# A nanobody against the helical face of a DUF3969 protein

The surface this nanobody covers is made mostly of helices. Acidic and polar side chains dominate it, alongside patches of leucine and isoleucine. It belongs to a bacterial DUF3969 family protein, and the sequence shown may be one domain of that protein.

Target sequence: MKISINADDLDQFKFFLNTLLLGGVTALLQKKANIDDIEYLMFGPKSIELLKLIPVEPVYSDLIHQGTEIEDIASLLPGELNNYLESLQEAILHNYQSISLSKQDPVKITLFFDKTEYLVK

Starting nanobody, 115 residues: QVQLQESGGGLVQAGGSLRLSCAVSGITDIPNNMYWYRQAPGKQRELVAIIFYNGITLYADSAKGRFTISRDNTKNTVYLQMDNLKPEDTAVYYCNAKDLEGRYWGQGTQVTVSS

The two are predicted to dock like this:
């Protein structure tokens, strides 16, 4: 099973990405998801490489880079983990101020069973 | 091949200061995160400080307020400024780097703090 996200413009893409990041970080803060599962889903090296191909602000790739460190902080400096996650969440929440959505062009999610697809244009 | 080389260790009296350096070679970009660890005789290696790509720093409780980690990406070098040194700071200090591909360790530099 494969997921394809179709966004008509950069603001739709940023809204989807920022909301996905917020969900992941919030789930960790509320202790409702495992660090390994969230890191596997959204804080991997492939996510960073894909973002380099998309002309969005550096803050989005920086957030994913910071997310890759969550497991290390949890294991090595556990007393800093909540503060680190809160700082990520605050940065993600701030990003909504720079995203402008058209009410007529929603983000679409499409599930594919037999293809590998990625966003073009 | 990625190589890390620590320097700046030595013998210092309690209350003194040292600045450790970690030179990174064999790559075009400094790794995302740089770490300082230390290992005292008979003890496990412990984390001292982290500096992230974006400049955020984190410290172990034993280092807070006395040690400062910094990086100079133009020189591919990471520093650990150690102030108000205590005999319990005596250890081999190791530079460690992590990027998206793996982890890399240096050979270590000895720090000895006499009372």
């Amino acid at each position: 099973m494969k997921i394809s996200i179709n966004a008509d413009d950069l603001d739709q893409f940023k809204f989807f990405l920022n909301t996905l990041l917020l969900g992941g970080v919030t789930a960790l803060l509320q202790k409702k998801a495992n660090i390994d599962d969230i890191e596997y889903l959204m804080f991997g090296p492939k996510s960073i490489e894909l973002l380099k191909l998309i002309p969005v602000e550096p803050v989005y790739s920086d957030l994913i880079h910071q997310g890759t460190e969550i497991e290390d902080i949890a294991s090595l400096l556990p007393g800093e983990l909540n503060n680190y996650l809160e700082s990520l969440q605050e940065a993600i929440l701030h990003n909504y101020q720079s995203i402008s959505l058209s009410k007529q062009d929603p983000v679409k999610i499409t599930l594919f069973f037999d293809k590998t697809e990625y966003l073009v244009k | 091949q990625v190589q890390l080389q620590e320097s700046g260790g030595g013998l210092v009296q309690a209350g003194g200061s040292l600045r450790l350096s970690c030179a990174v070679s064999g790559i075009t970009d400094i790794p995302n995160n740089m770490y300082w660890y230390r290992q005292a005789p008979g003890k496990q290696r412990e984390l001292v400080a982290i500096i992230f790509y974006n400049g955020i720093t984190l410290y172990a409780d034993s280092a807070k307020g006395r040690f400062t980690i910094s990086r100079d990406n133009t020189k591919n070098t990471v520093y650990l400024q150690m102030d108000n040194l205590k005999p319990e700071d005596t250890a081999v200090y190791y530079c460690n780097a992590k990027d998206l591909e793996g982890r890399y360790w240096g050979q270590g530099t000895q720090v000895t703090v006499s009372s």

Nothing here is measured in a lab: the structures and binding effects are all computational predictions. Residues are numbered sequentially along each chain, without an antibody numbering scheme. Each candidate makes one or two swaps in the nanobody and is compared with the working design, the best so far. At first that is the starting sequence, which the model cannot place reliably on the target.

## The CDR1 and CDR2 loops

What does F52→V/L58→W do in CDR2?

Prediction: The modelled interface deteriorates. The pair shrinks one hydrophobic side chain and enlarges another. The nanobody's placement is uncertain both before and after, so contacts cannot explain the decline.

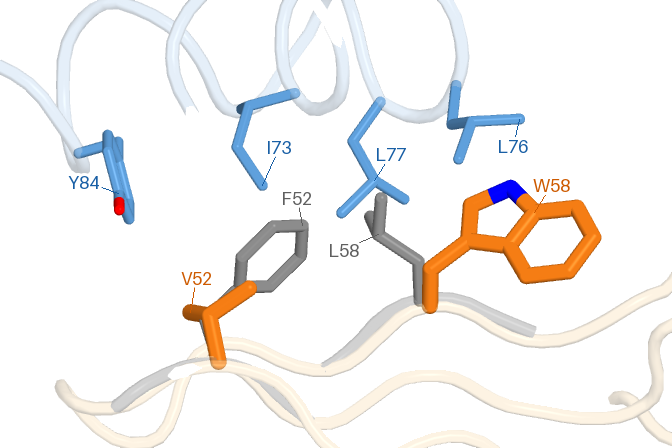
F52→V/L58→W near target I73, L76, L77 and Y84, with the old binder laid onto the new pose, old side chains gray, new ones orange and target residues blue. Only one of the repeated predictions is pictured each time, with dashes for its possible hydrogen bonds; a bond that most other predictions lack is treated as absent in the text.

How does N32→F/N33→S fare in CDR1?

Prediction: The modelled interface improves, and this becomes the working design. The nanobody now has a defined position, in which its S33 hydrogen bonds to target E69. A small hydroxyl is a natural partner for a carboxylate. F32 makes no consistent contact, though it could help shape the loop, so neither swap can take sole credit.

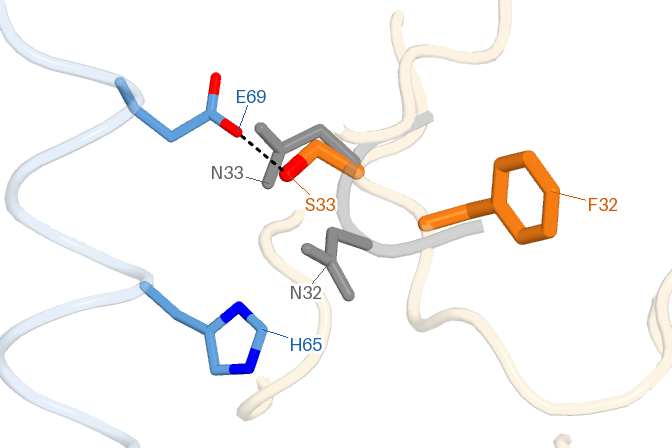
N32→F/N33→S with target H65 and E69.

What follows from I50→Y/L58→V in CDR2?

Prediction: The pair is predicted to be harmful. In the working design, I50 rests against target L77, and L58 against target I73 and L77. The candidate has no dependable placement. Tyrosine may crowd this hydrophobic patch, or valine may fall short of it.

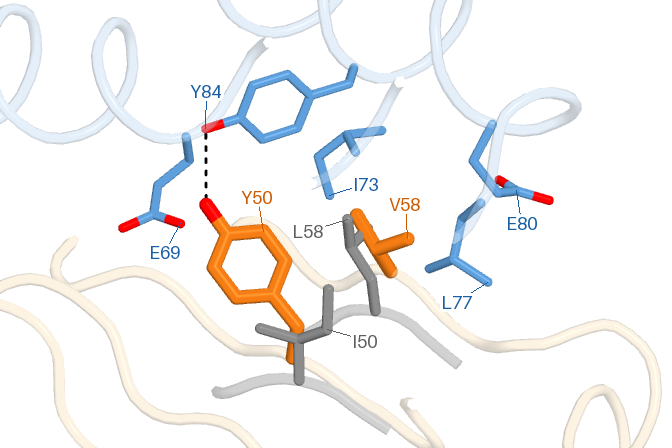
L58→V/I50→Y near target E69, I73, L77, E80 and Y84.

And Y53→D/L58→R, in the same loop?

Prediction: These swaps are expected to be damaging. Y53 lies against target D62 and hydrogen bonds to it, so aspartate would put acid beside acid. Arginine at 58 would bring a charge to target I73 and L77. Either could explain why the binding arrangement becomes uncertain.

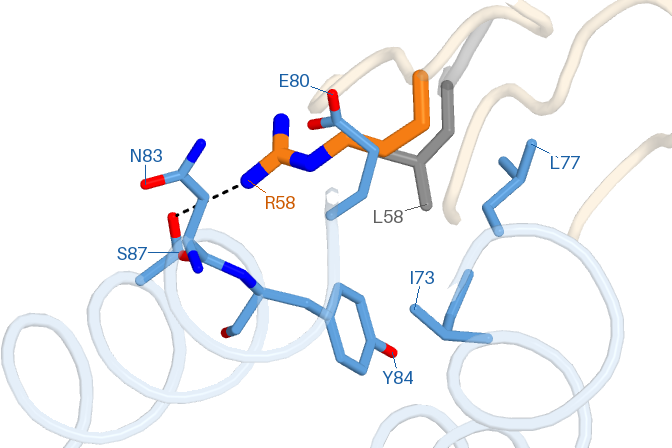
L58→R near target I73, L77, E80 and Y84.

What comes of Y35→F/I50→V, in CDR1 and CDR2?

Prediction: The modelled interface gets worse. Y35 hydrogen bonds to target E69 and D72, and phenylalanine lacks the hydroxyl for that job. Valine shortens the side chain that meets target L77. Both changes are chemically small, yet together they leave the model unsure where the nanobody sits.

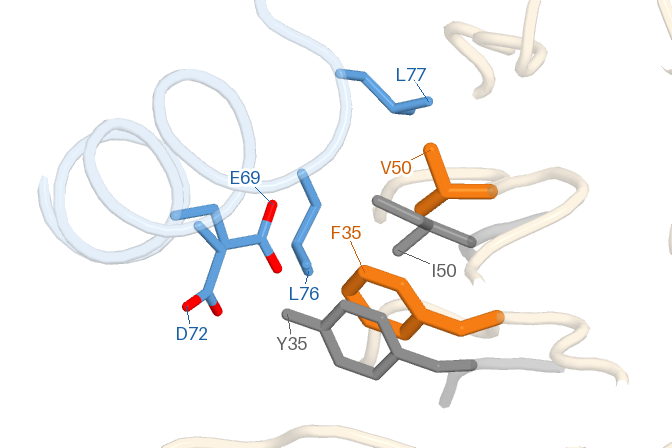
Y35→F/I50→V near target E69, D72, L76 and L77.

How do the charges of Y35→K/L58→E behave?

Prediction: They are predicted to be severely damaging, and no reliable complex emerges. Lysine might seem suited to target E69 and D72, but it gives up the rigid ring that positions Y35's hydrogen bonds. Glutamate replaces the leucine touching target I73 and L77, probably a poor setting for a charge.

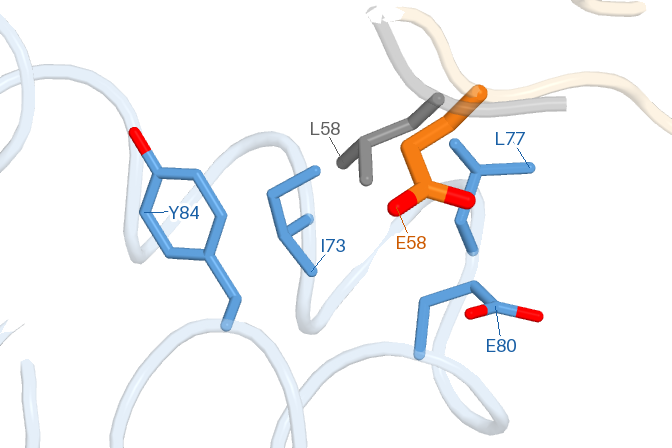
L58→E near target I73, L77, E80 and Y84.

## CDR3 and its partners in CDR2

What does L100→V do by itself in CDR3?

Prediction: The swap is predicted to be harmless, with no clear gain, so the working design keeps leucine. L100 leans on target I48, while valine touches both P45 and I48. This hydrophobic spot appears to accept either size.

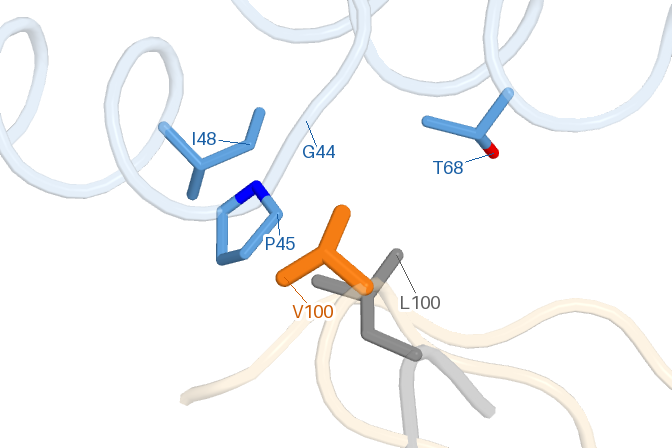
L100→V with target G44, P45, I48 and T68.

What about N54→D/R103→F, in CDR2 and CDR3?

Prediction: The modelled interface deteriorates. N54 sits against target Q66, and R103 forms a salt bridge with target D72. The swaps add a negative charge and remove a positive one opposite an acidic surface, a plausible reason why the placement becomes unreliable.

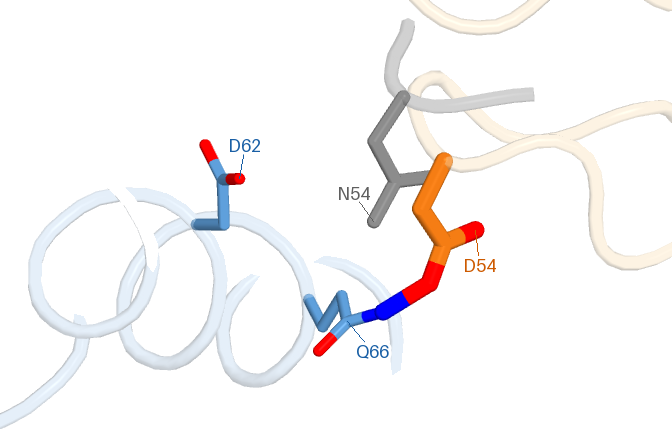
N54→D near target D62 and Q66.

What happens with F52→Q alone in CDR2?

Prediction: This swap is predicted to be advantageous and is carried forward. Phenylalanine lies against target E69, I73 and Y84. Glutamine keeps contact with Y84 and adds a hydrogen bond to it, suggesting that this partly polar spot rewards an amide. Nanobody L58 also reaches target Y84, and Y35 settles against target D72, although K98 loses its salt bridge to target E69.

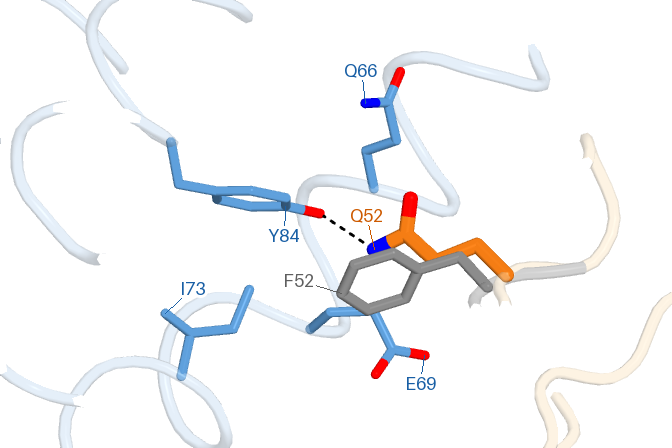
F52→Q with target Q66, E69, I73 and Y84.

How does Y53→P/L100→V turn out, in CDR2 and CDR3?

Prediction: The pair is predicted to be helpful, and both swaps join the working design. Proline gives up tyrosine's contact and hydrogen bond with target D62 but stays against H65. Valine keeps only target P45 of leucine's current partners, P45, I48 and H65.

The gains lie nearby: nanobody S33 hydrogen bonds to target H65, N54 meets target D62, and K98 regains its salt bridge to target E69. Smaller side chains may let the loops settle differently. Valine's earlier neutral result hints that proline matters, but it comes from a different background.

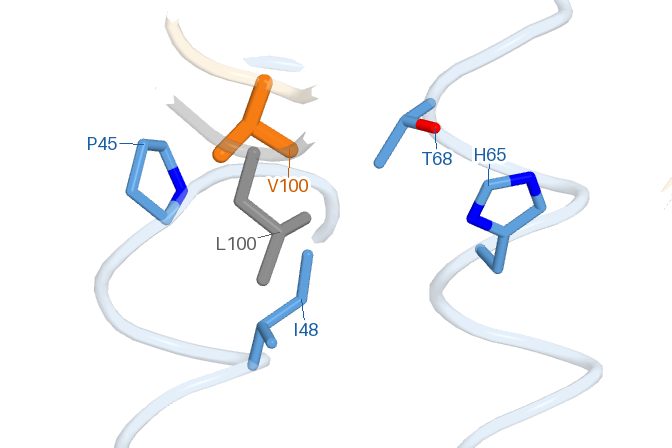
L100→V with target P45, I48, H65 and T68.

## Across the middle of the site

What is the effect of Y35→F/Q52→S, in CDR1 and CDR2?

Prediction: The modelled interface deteriorates sharply, and the nanobody's position becomes unclear. Phenylalanine cannot supply Y35's hydrogen bonds to target E69 and D72. Serine is polar, but probably too short to reach target Y84 as Q52 does.

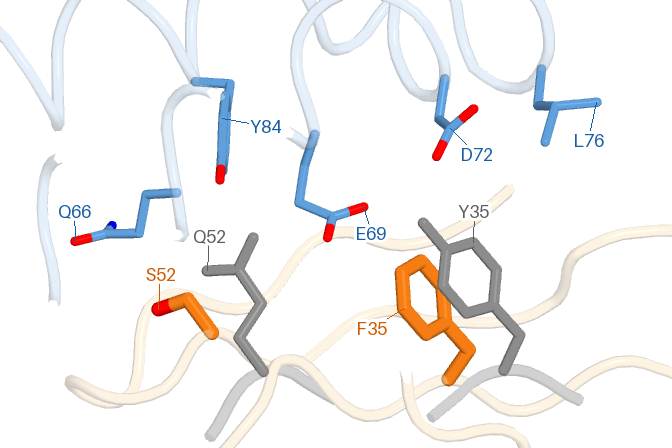
Y35→F/Q52→S near target Q66, E69, D72, L76 and Y84.

Where does Y35→I/L58→N lead, in the same loops?

Prediction: The pair is expected to be very harmful. Isoleucine offers no hydrogen bond to target E69 or D72, while asparagine puts a polar group where L58 meets target I73, L77 and Y84. Each position gets roughly the opposite of its former chemistry, which may be why no trustworthy arrangement remains.

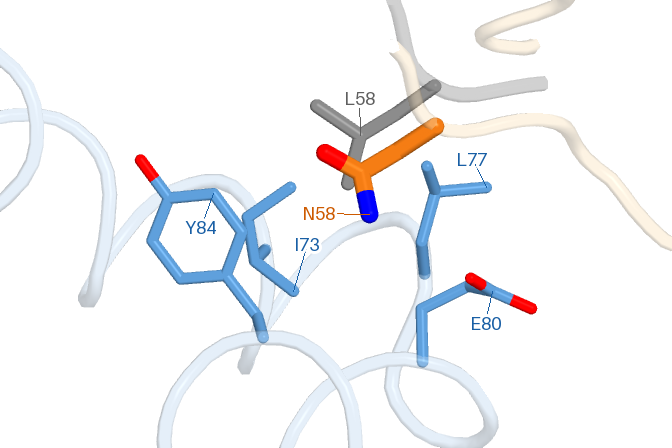
L58→N near target I73, L77, E80 and Y84.

What does P31→G/P53→R change, in CDR1 and CDR2?

Prediction: The swaps are predicted to be tolerated but bring no clear benefit, and they are not kept. P31 only grazes target H65, and glycine has no regular partner. Arginine preserves position 53's contact with target H65 and adds a salt bridge to D62. Nanobody N54 gains a hydrogen bond to target Q66, while S33 loses its bond to target H65. These gains and losses may cancel.

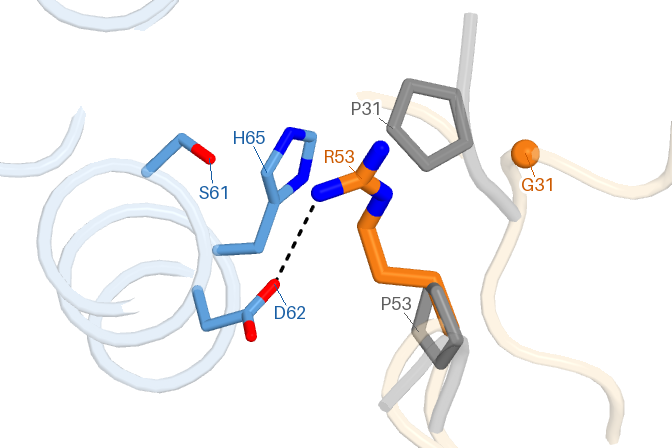
P53→R/P31→G with target S61, D62 and H65.

How does P31→K/Y35→F play out within CDR1?

Prediction: The modelled interface worsens. Lysine, like proline, only brushes target H65. Phenylalanine stays near target E69 and D72 but makes little contact and loses tyrosine's hydrogen bonds. Nanobody I50 gains contact with target L77, and N54 trades contact with target D62 for a hydrogen bond to Q66. The missing hydroxyl is the likeliest cause, though it is not tested alone.

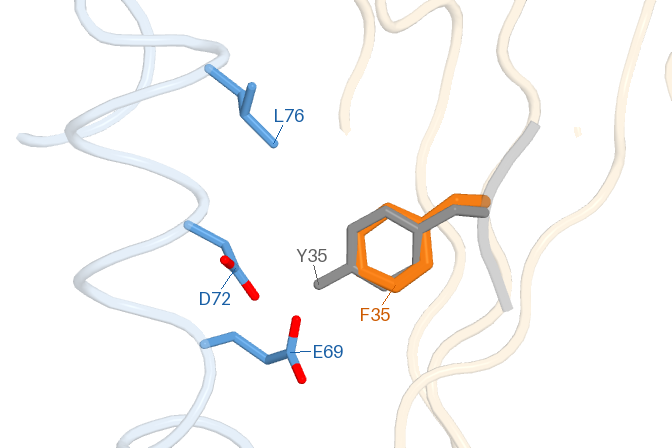
Y35→F with target E69, D72 and L76.

What results from S33→K/V100→H, in CDR1 and CDR3?

Prediction: The combination is predicted to be highly damaging, and the model no longer settles on a placement. S33 hydrogen bonds to target H65 and E69 at a range where lysine may not fit, despite its complementary charge. Histidine also puts a larger, more polar group where V100 meets target P45.

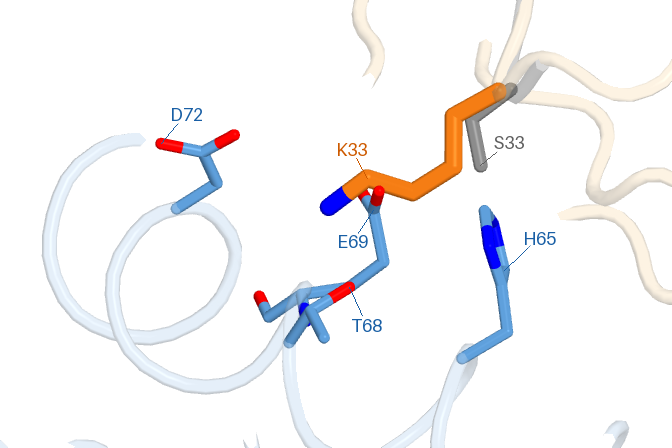
S33→K near target H65, T68, E69 and D72, with the variant laid onto the earlier design's pose.

And Y35→N/Q52→F, in CDR1 and CDR2?

Prediction: The modelled interface deteriorates greatly. Asparagine can donate hydrogen bonds but seems too short here, making no lasting contact where Y35 reaches target E69 and D72. Phenylalanine lies against target Q66, E69 and Y84 without glutamine's hydrogen bond to Y84. Nanobody P31 picks up contacts with target S61, D62 and H65, but S33 loses its bond to target H65, and K98 its bond to the backbone of target T68.

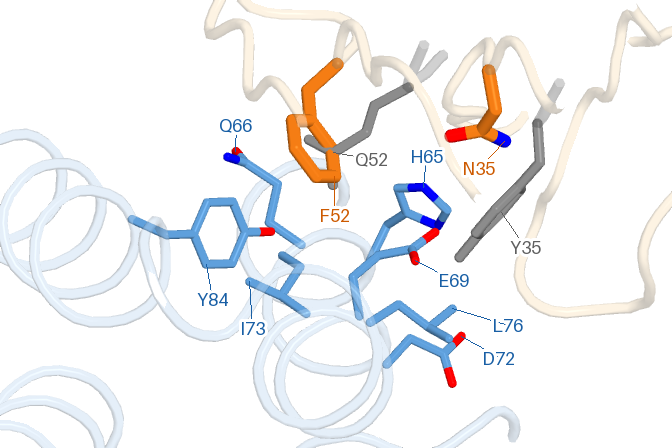
Q52→F/Y35→N with target Q66, E69, D72, L76 and Y84.

## The loop edges and their neighbours

What does P31→R/I56→T bring to CDR1 and CDR2?

Prediction: The modelled interface improves, and both swaps are carried forward. I56 barely reaches target Q66, whereas threonine's hydroxyl hydrogen bonds to it. Nanobody Q52 gains a bond to the same residue, while K98 stops leaning on target D72. Arginine only skims target S61 and H65, much as proline skims H65. The bonds around Q66 are the more visible gain, but arginine's charge may also help near this acidic surface.

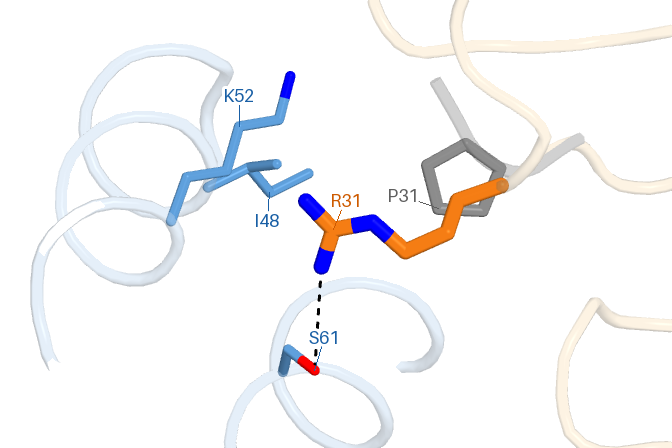
P31→R with target I48, K52 and S61.

How does Y35→R/Y59→D fare, in the same loops?

Prediction: The pair is predicted to be strongly harmful. Arginine turns Y35's hydrogen bonds with target E69 and D72 into salt bridges, and aspartate loses Y59's faint contact with target L77. Nanobody V100 gains target T68, but S33 and P53 lose their hold on target H65, and N54 leaves target D62. Arginine may satisfy the acids at the expense of the surrounding fit, though the added aspartate could share the blame.

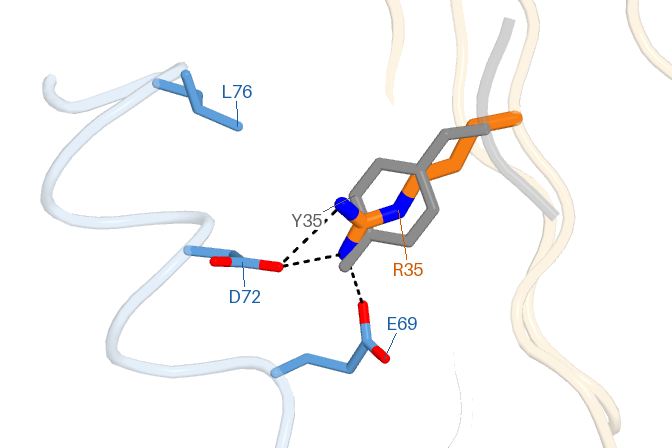
Y35→R with target E69, D72 and L76.

What about I30→G/G102→R, in CDR1 and CDR3?

Prediction: The swaps are expected to be advantageous and are kept. Neither position contacts the target consistently, before or after. Nanobody Y35 gains contact with target L76, and E101 with target P45, while K98 loses its salt bridge to target D72 and its bond to the backbone of target T68. Loop flexibility or overall charge may contribute, but the contacts do not clearly explain the gain.

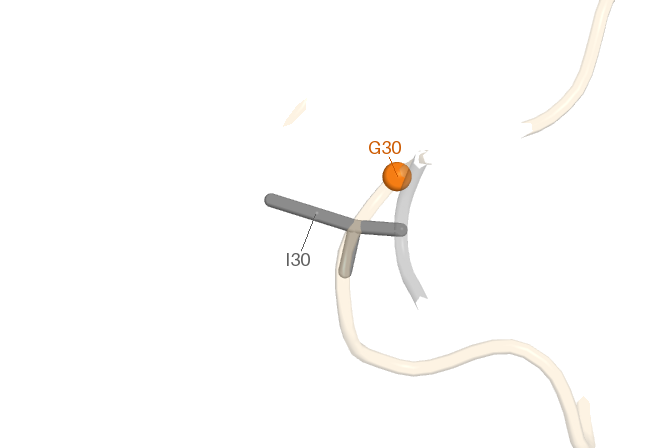
I30→G with the old binder laid onto the new pose and no target residue close enough to be drawn.

## What this target wants

That last candidate is the best overall. It has a confidently modelled interface and is predicted to be far better than the start. It carries I30→G/P31→R/N32→F/N33→S/F52→Q/Y53→P/I56→T/L100→V/G102→R.

Final nanobody: QVQLQESGGGLVQAGGSLRLSCAVSGITDGRFSMYWYRQAPGKQRELVAIIQPNGTTLYADSAKGRFTISRDNTKNTVYLQMDNLKPEDTAVYYCNAKDVERRYWGQGTQVTVSS

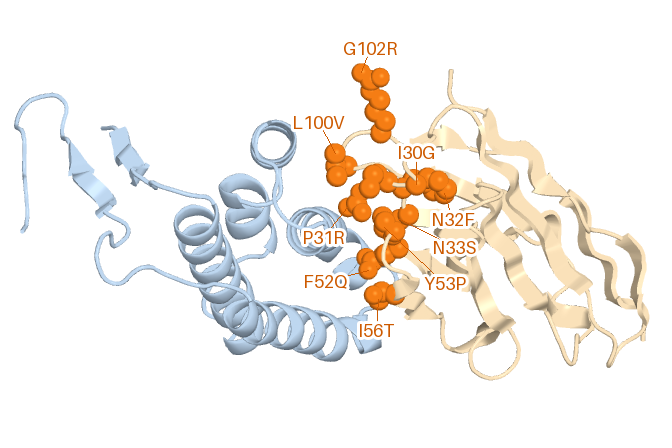
The whole final complex, with the target pale blue, the binder pale orange and side chains that differ from the start shown as orange spheres.

The predictions favor hydrogen bonding groups of the right length across the polar middle of the site. In the final model, nanobody S33 bonds to target H65 and E69, Q52 to target Q66, E69 and Y84, and T56 to target Q66. Nanobody Y35 bonds to target D72 and rests against E69 and L76. Every candidate replacing Y35 is predicted to be worse, always with a second swap, which suggests that both ring and hydroxyl matter.

They also favor aliphatic side chains on the hydrophobic patches. Nanobody L58 covers target I73, L77 and Y84, and no candidate replacing it does well. Framework L47 meets target L76 and L77, while V100 meets target I48, where leucine also serves. Nanobody P53 and N54 fill in against target H65 and D62, respectively.

Positive charges frame these contacts in the model: nanobody R31 pairs with target D62, K98 with E69, R103 with D72 and framework K64 with E80. Two pairs of like charges remain untested, nanobody D61 near target E80 and nanobody E101 near target E49.

The predictions lean against adding acids to CDR2, making position 58 polar, or putting long basic side chains at 33 or 35. On this acidic face, they favor positive charge only where it leaves the hydrogen bonds and hydrophobic contacts around it in place.